# Designing a minibinder against a Saprospirales SRPBCC protein

The target is an SRPBCC domain-containing protein from Saprospirales.

Target sequence: MKNALLLFAFQTLVVIAWAQPAYEVVEAPHWLNQKFVNAYSINLIGATPDDVGQAWQDFLQESGGKEIKTLDGEVYYCKNITFPAISQQPFEVFFQIYSDGGSGSFLTTWLKQGDNFLSTKGDWAAFSPVSRMLIQFSFHLEDLLKVKIQQENLQRAKDLYPDEPKGNNNNG

Starting binder: MENVKYLGVEYDPDRNILYVAVNQKPGVSEEIIFRELIKVILEALKEYGYPNVSEEKVEEVAQIIIKGKKRREAAIDLDAL

Here is the predicted structure of the unmutated complex.
């Protein structure tokens, strides 16, 4: 069997077997500005890149961010982000969002403080609080998507059965 | 060998992992990128003490990277080769 086919089948089995909300955060280097830089990734099952992008940008703005800048390579950047459970000092946050090849997305984020990116390999015991923050984000995203789906279903019902206040109803 | 700017390679000796990435570059065919990627991975494996890894295994990894949508990168666990 081809490794690519096994990886796809394995990923499909993982999604099916873990349809329950058991998210896992992975710390690994990812390509940022022509070098590998330590990052944290989470696979957000059932969320499109656009939905993740909007929710993550709103989350960063609620955490002190003002302006999301677009950098080369489809990387986004926001500074002055406060994650007190991780550190008392503010972060510069870089992030990328891309399809997982199915119905979900990967969110990859780099957390920079001063001249350094957060890394477990450094003197930073950062993995647990970063992982907790991203998992909390994933649950918040699930709640947002449930509301969005309910609103879309209500709007679809309105489009199919419009409420005509003038009595010009064509058996609606 | 000159590293082409659209290919990145970095070795982590503590985890024994080779990180590989490909930037999208207009005007370069996927076949050319695929061949260069195999060459770069084989050269890195030789440099980091894995000269006997088969080209067929490297081709499998390169294919995974090329099939990546916006993110064309992989983490190659050299212990798993």
């Amino acid at each position: 069997m081809k490794n690519a086919l096994l990886l796809f089948a394995f990923q499909t089995l993982v999604v099916i077997a873990w349809a329950q909300p058991a998210y896992e955060v992975v710390e690994a280097p990812h390509w940022l500005n022509q070098k590998f830089v330590n990052a944290y990734s989470i696979n957000l099952i059932g969320a499109t890149p656009d939905d993740v992008g909007q929710a993550w940008q709103d989350f960063l703005q609620e955490s002190g961010g003002k302006e999301i800048k677009t950098l080369d390579g489809e990387v986004y950047y926001c500074k002055n982000i406060t994650f007190p459970a991780i550190s008392q000092q503010p972060f510069e946050v870089f992030f990328q969002i891309y399809s997982d090849g199915g119905s979900g997305s990967f969110l990859t984020t780099w957390l920079k403080q001063g001249d350094n990116f957060l890394s477990t390999k450094g003197d930073w015991a950062a993995f647990s609080p970063v992982s907790r923050m991203l998992i909390q984000f994933s649950f918040h995203l699930e709640d947002l998507l449930k509301v969005k789906i309910q609103q879309e279903n209500l709007q679809r019902a309105k489009d199919l059965y419009p409420d005509e206040p003038k009595g010009n109803n064509n058996n609606g | 060998m000159e590293n082409v700017k659209y290919l990145g390679v970095e070795y982590d000796p503590d985890r024994n992992i080779l990180y590989v990435a490909v930037n999208q570059k207009p005007g370069v065919s996927e076949e050319i990128i695929f061949r260069e990627l195999i060459k770069v991975i084989l050269e890195a494996l030789k440099e980091y003490g894995y000269p006997n890894v088969s080209e067929e295994k490297v081709e499998e990894v390169a294919q995974i990277i090329i099939k990546g949508k916006k993110r064309r990168e992989a983490a190659i666990d050299l212990d798993a080769l």

Every structure and change in binding described here is computed, not measured.

## Variant 1: p.Tyr19Asp

When it comes to p.Tyr19Asp, predicted binding gets worse. Binder Tyr19, on strand 2, rests against target Pro29 and Phe36, whereas the aspartate version cannot be placed reliably on the target. A short, charged side chain is probably a poor partner for these nonpolar rings. Tyr19 stays.

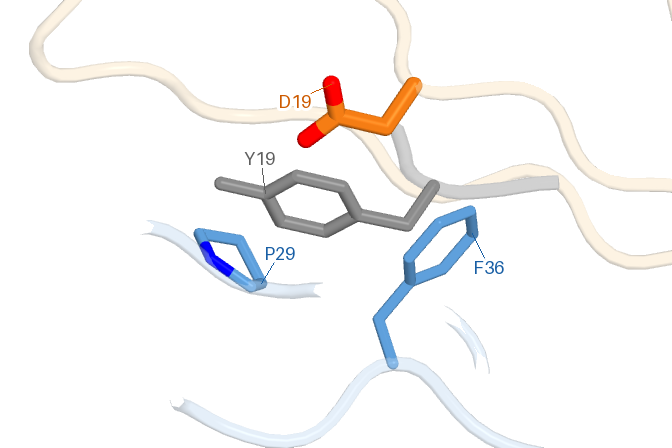
The p.Tyr19Asp swap, with the old side chain gray, the new one orange, and target Pro29 and Phe36 blue. Each close-up shows one of several predicted models, with close polar atoms joined by dashes; some don't hold up in repeat predictions, and the text doesn't count them.

## Variant 2: p.Ala80Glu

If p.Ala80Glu is introduced, the predicted verdict for binding is little change. The binder shifts, but neither alanine nor glutamate at this loop position makes lasting contact with the target. The starting design is retained.

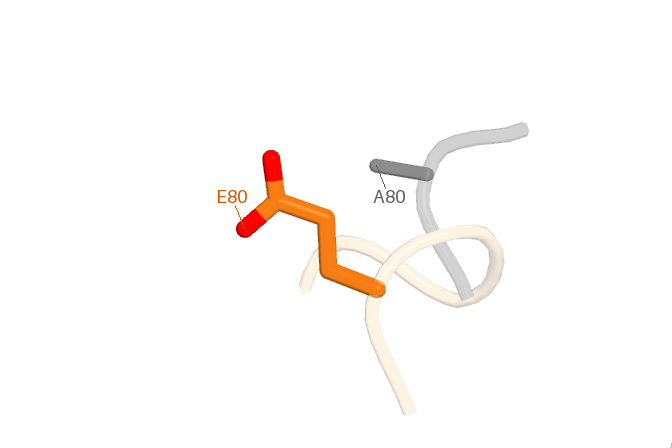
The p.Ala80Glu swap, with no target residue near enough to draw.

## Variant 3: p.Val9Ser, p.Pro13Glu and p.Asp79Ser

Grafting p.Val9Ser, p.Pro13Glu and p.Asp79Ser onto the starting design improves its modelled grip. Binder residue 9, on strand 1, only grazes target Phe36 before and after, and loop residues 13 and 79 never engage the target steadily.

The interface changes elsewhere as the binder shifts. Its Leu7 now lies against target Trp31, its Arg72 forms a salt bridge with target Glu74, and its Lys70 replaces Arg71 in packing against target Tyr98. This rearrangement may explain the gain, although no single swap can be credited. All three are carried forward.

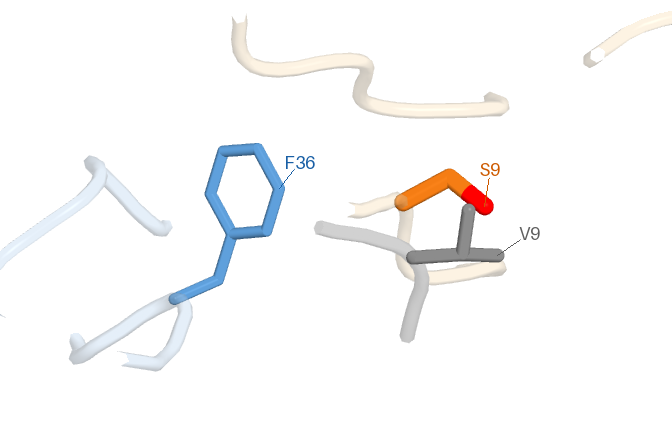
The p.Val9Ser swap beside target Phe36.

## Variant 4: p.Glu10Tyr

Here is what p.Glu10Tyr does to this binder: it raises predicted affinity. On strand 1, binder Glu10 lies against target Phe36, while Tyr10 reaches target Pro29 as well. An aromatic ring plausibly covers this nonpolar patch better than a carboxylate, which is costly to remove from water. Tyr10 is kept.

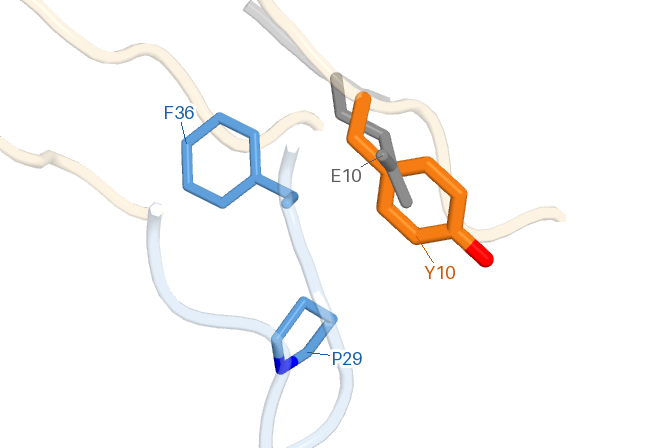
The p.Glu10Tyr swap beside target Pro29 and Phe36.

## Variant 5: p.Ala80Leu

With p.Ala80Leu, predicted binding stays about where it was. Like alanine, the larger leucine finds no steady partner on the target from this binder loop. The swap is not adopted.

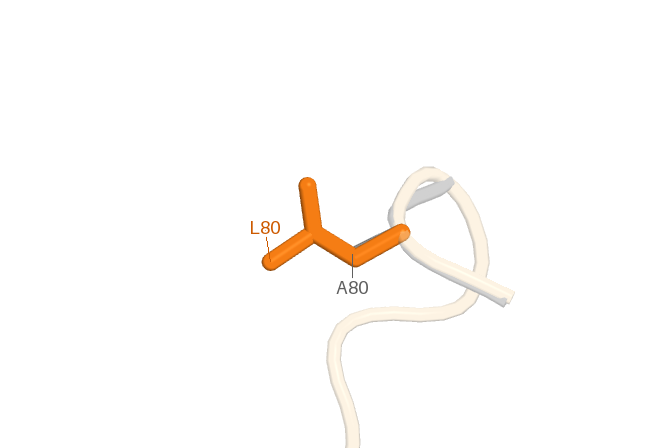
The p.Ala80Leu swap, with no target residue within drawing range.

## Variant 6: p.Ser9Ile, p.Val20Ile and p.Ala21Tyr

If p.Ser9Ile, p.Val20Ile and p.Ala21Tyr are introduced, binding is expected to suffer. Binder strand residues 9 and 20 still only brush target Phe36. On strand 2, Tyr21 meets target Trp31 and Phe36 as alanine does, but the binder moves and its Leu7 comes away from Trp31.

The bulky tyrosine may force that movement, though its effect cannot be separated from those of the isoleucines. All three swaps are dropped.

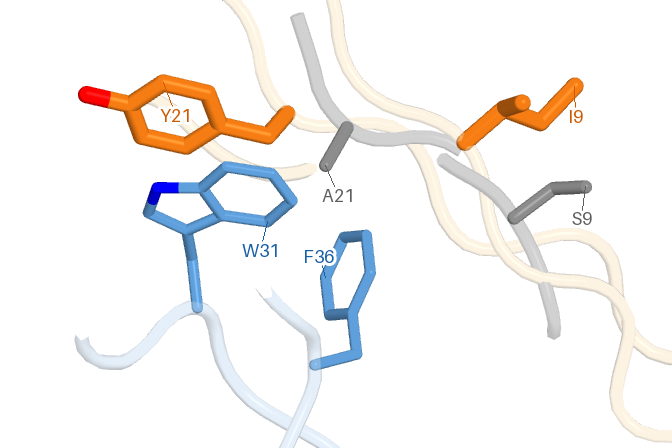
The p.Ala21Tyr and p.Ser9Ile swaps near target Trp31 and Phe36, with the old binder laid onto the new pose.

## Variant 7: p.Glu59Ala

Grafting p.Glu59Ala onto the best design so far leaves its computed grip essentially unchanged. Binder position 59, in helix 2, has no persistent target contact in either form. Binder Lys70 gains packing and a salt bridge with target Glu74, but this brings no clear benefit. Glu59 stays.

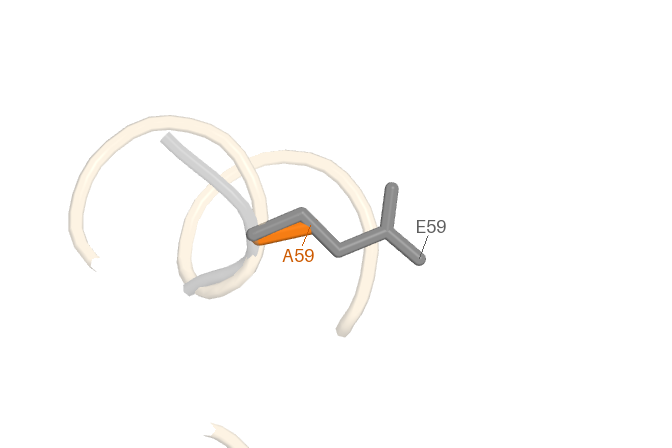
The p.Glu59Ala swap, with the old binder laid onto the new pose and no target residue close enough to show.

## Variant 8: p.Ala44Val

The effect of p.Ala44Val is to raise predicted affinity. Neither side chain at this position in binder helix 1 steadily touches the target, so the contacts do not explain the gain. Valine might improve packing within the binder itself. Val44 is carried forward.

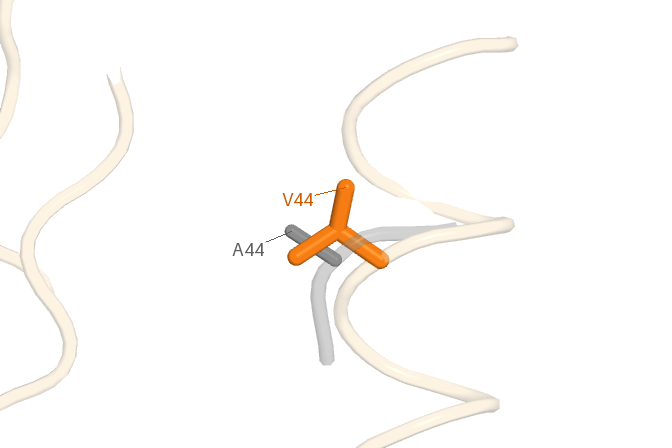
The p.Ala44Val swap, with no target residue near enough to draw.

## Variant 9: p.Leu7Ala

When it comes to p.Leu7Ala, predicted binding gets much worse. From strand 1, binder Leu7 presses against target Trp31, which alanine can scarcely reach. The binder also shifts, and its Lys70 loses a hydrogen bond to target Gln96. The broad indole ring appears to need a nonpolar partner longer than a methyl group. Leu7 stays.

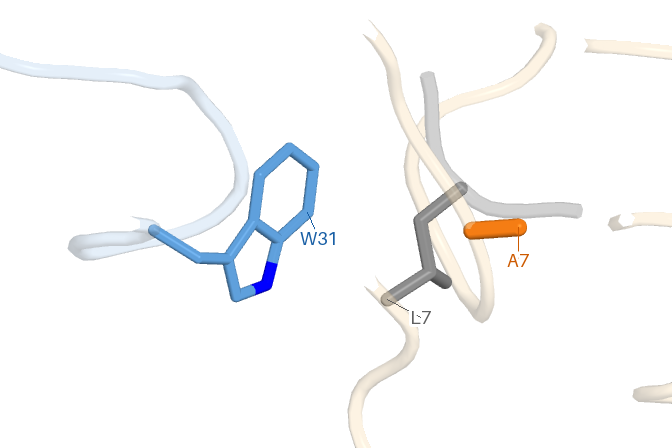
The p.Leu7Ala swap beside target Trp31.

## Variant 10: p.Ala21Val

If p.Ala21Val is introduced, the predicted verdict is severe impairment. Binder Ala21 nestles against target Trp31 and Phe36, and with valine no dependable bound arrangement emerges. The space probably suits a methyl group but not a side chain that branches next to the backbone. Ala21 is retained.

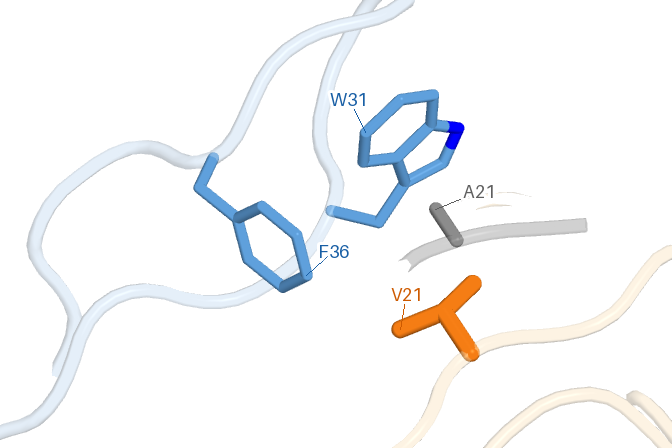
The p.Ala21Val swap beside target Trp31 and Phe36.

## Variant 11: p.Ala80Leu

Grafting p.Ala80Leu onto the best design so far greatly improves its modelled grip. Loop residue 80 still makes no lasting target contact, but the binder settles differently. On strand 3, its Ile65 now meets target Tyr98, and its Lys67 hydrogen-bonds to target His30 and Gln96. In exchange, binder Lys70 lets go of target Gln96 and Tyr98, and binder Glu73 leaves target Phe36.

The same swap is neutral in variant 5, which differs only in having Ala44. Leu80 and Val44 may therefore cooperate within the binder to reposition its binding face. Leu80 is kept.

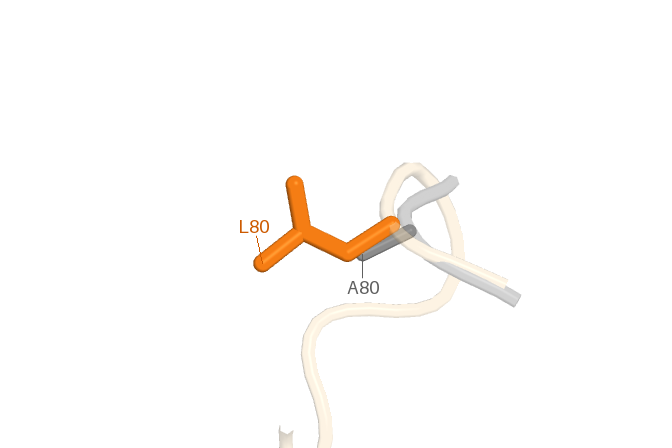
The p.Ala80Leu swap, with no target residue close enough to show.

## Variant 12: p.Ala21Leu

Here is what p.Ala21Leu does: it sharply lowers predicted affinity. Alanine's fit against target Trp31 and Phe36 gives way to a complex that cannot be modelled with confidence.

Every variant with a larger residue at binder position 21 has fared worse, which suggests crowding. Size alone does not set the penalty, since the tyrosine version, with its accompanying swaps, still docks. Ala21 stays.

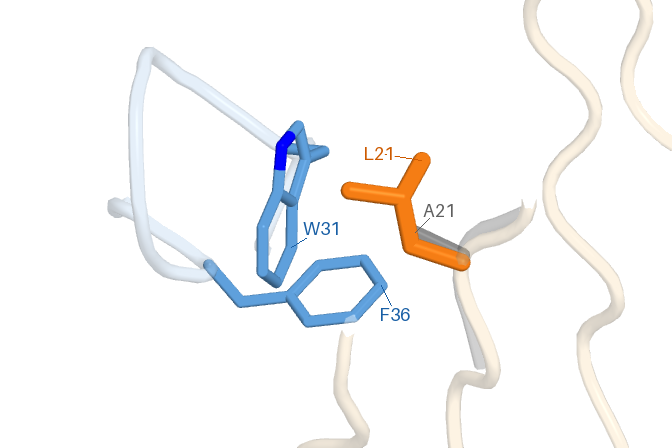
The p.Ala21Leu swap near target Trp31 and Phe36, with the variant laid onto the earlier design's pose.

## Variant 13: p.Gln63Ile

With p.Gln63Ile, expected binding remains much the same. Although binder position 63 shares strand 3 with Ile65 and Lys67, neither glutamine nor isoleucine there holds a contact with the target. Gln63 is retained.

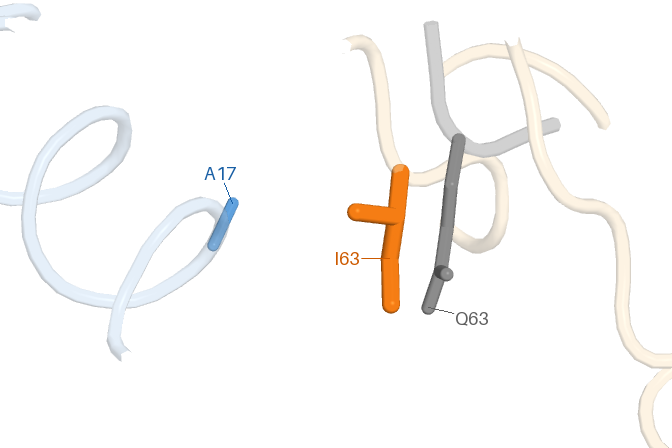
The p.Gln63Ile swap, shown with target Ala17.

## Variant 14: p.Tyr10Lys, p.Arg15Lys and p.Tyr19Phe

If p.Tyr10Lys, p.Arg15Lys and p.Tyr19Phe are introduced, binding is predicted to weaken greatly. The binder takes up a different pose. Its Lys10 keeps tyrosine's contact with target Phe36 but loses Pro29, and its loop residue 15 no longer hydrogen-bonds to the backbone of target Glu27. Binder Phe19 covers target Pro29 and Phe36 as Tyr19 does.

Losing the ring at position 10 is a plausible cause, given variant 4, but this combination does not isolate it. None of the swaps is kept.

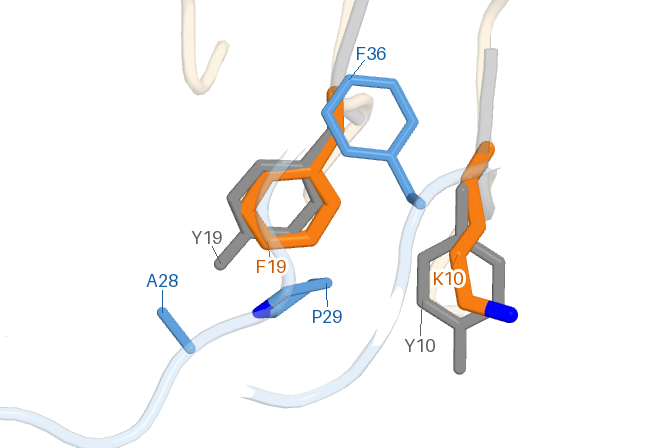
The p.Tyr10Lys and p.Tyr19Phe swaps beside target Ala28, Pro29 and Phe36.

## Variant 15: p.Asp14Glu

Grafting p.Asp14Glu onto the best design so far markedly loosens its computed grip. Neither acid at this loop position engages the target steadily, yet the binder moves. Its Arg15 loses the hydrogen bond to target Glu27, its Lys67 loses the one to target His30, and its Ile65 leaves target Tyr98. New packing of binder Lys70 and Glu73 against target Tyr98 and Phe36, respectively, apparently fails to compensate.

Aspartate often stabilizes turns, so the extra methylene may disturb the loop that presents Arg15. Asp14 stays.

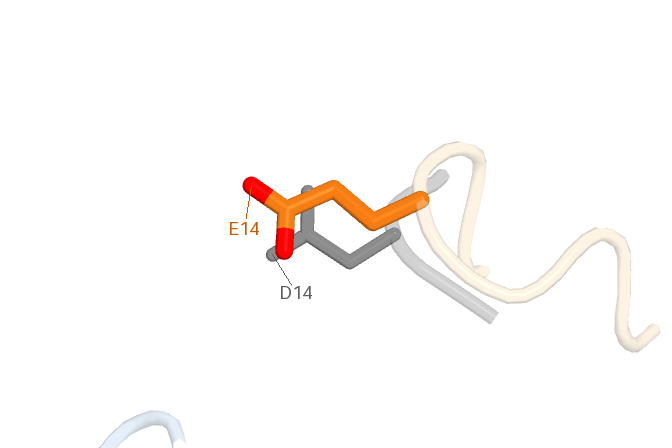
The p.Asp14Glu swap, with no target residue within drawing range.

## Variant 16: p.Arg15Lys

On its own, p.Arg15Lys keeps predicted affinity about the same. Lysine in this binder loop hydrogen-bonds to the backbone of target Glu27, as arginine does, so either donor seems adequate. The loss in variant 14 therefore probably comes from the other swaps or from the combination. Arg15 is retained.

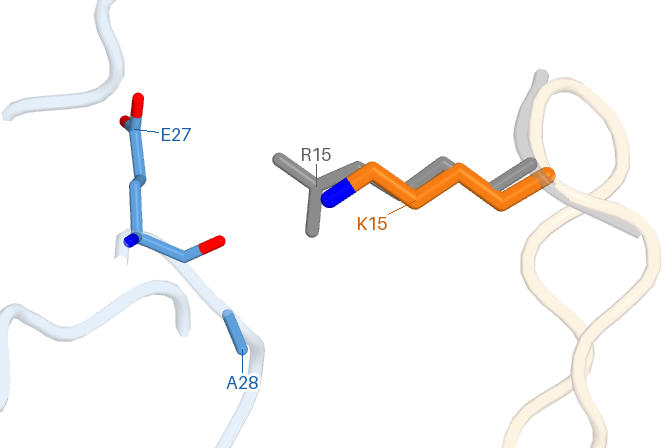
The p.Arg15Lys swap beside target Glu27 and Ala28.

## What the target wants from a binder

The best design overall is variant 11, carrying p.Val9Ser, p.Glu10Tyr, p.Pro13Glu, p.Ala44Val, p.Asp79Ser and p.Ala80Leu. It is predicted to bind far better than the starting design, through a confidently modelled interface.

Final binder: MENVKYLGSYYDEDRNILYVAVNQKPGVSEEIIFRELIKVILEVLKEYGYPNVSEEKVEEVAQIIIKGKKRREAAIDLSLL

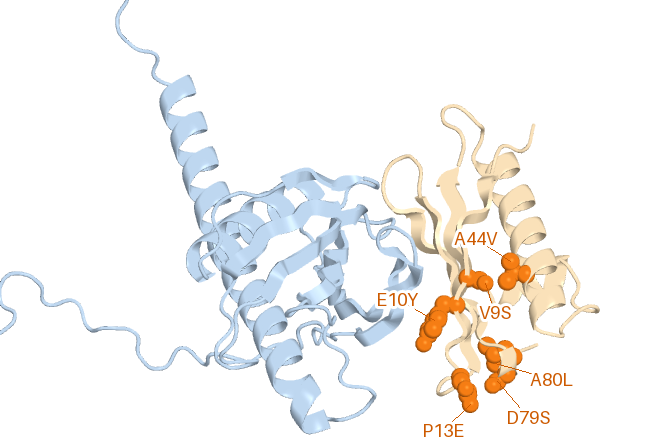
The final complex, with the target pale blue, the binder pale orange and the side chains that differ from the start as orange spheres.

The predictions favor close nonpolar coverage of target Pro29, Trp31 and Phe36. The binder supplies aromatic rings at Tyr10 and Tyr19 for Pro29 and Phe36, a long aliphatic side chain at Leu7 for Trp31, and a small one at Ala21 against Trp31 and Phe36.

Mostly polar contacts complete the modelled interface. Arginine or lysine at binder position 15 bonds to the backbone of target Glu27. Binder Lys67 bonds to target His30 and Gln96 and joins binder Ile65 against target Tyr98. The backbone of binder Lys69 bonds to target Glu74, binder Lys70 pairs with target Asp72, and binder Glu73 bonds to the backbone of target Trp31. Of these positions, only 15 is tested by a swap.

Away from direct contact, the predictions favor keeping binder Asp14 and pairing Val44 with Leu80. They argue against replacing the rings at positions 10 and 19 with charged side chains, trimming Leu7 to alanine, or enlarging Ala21.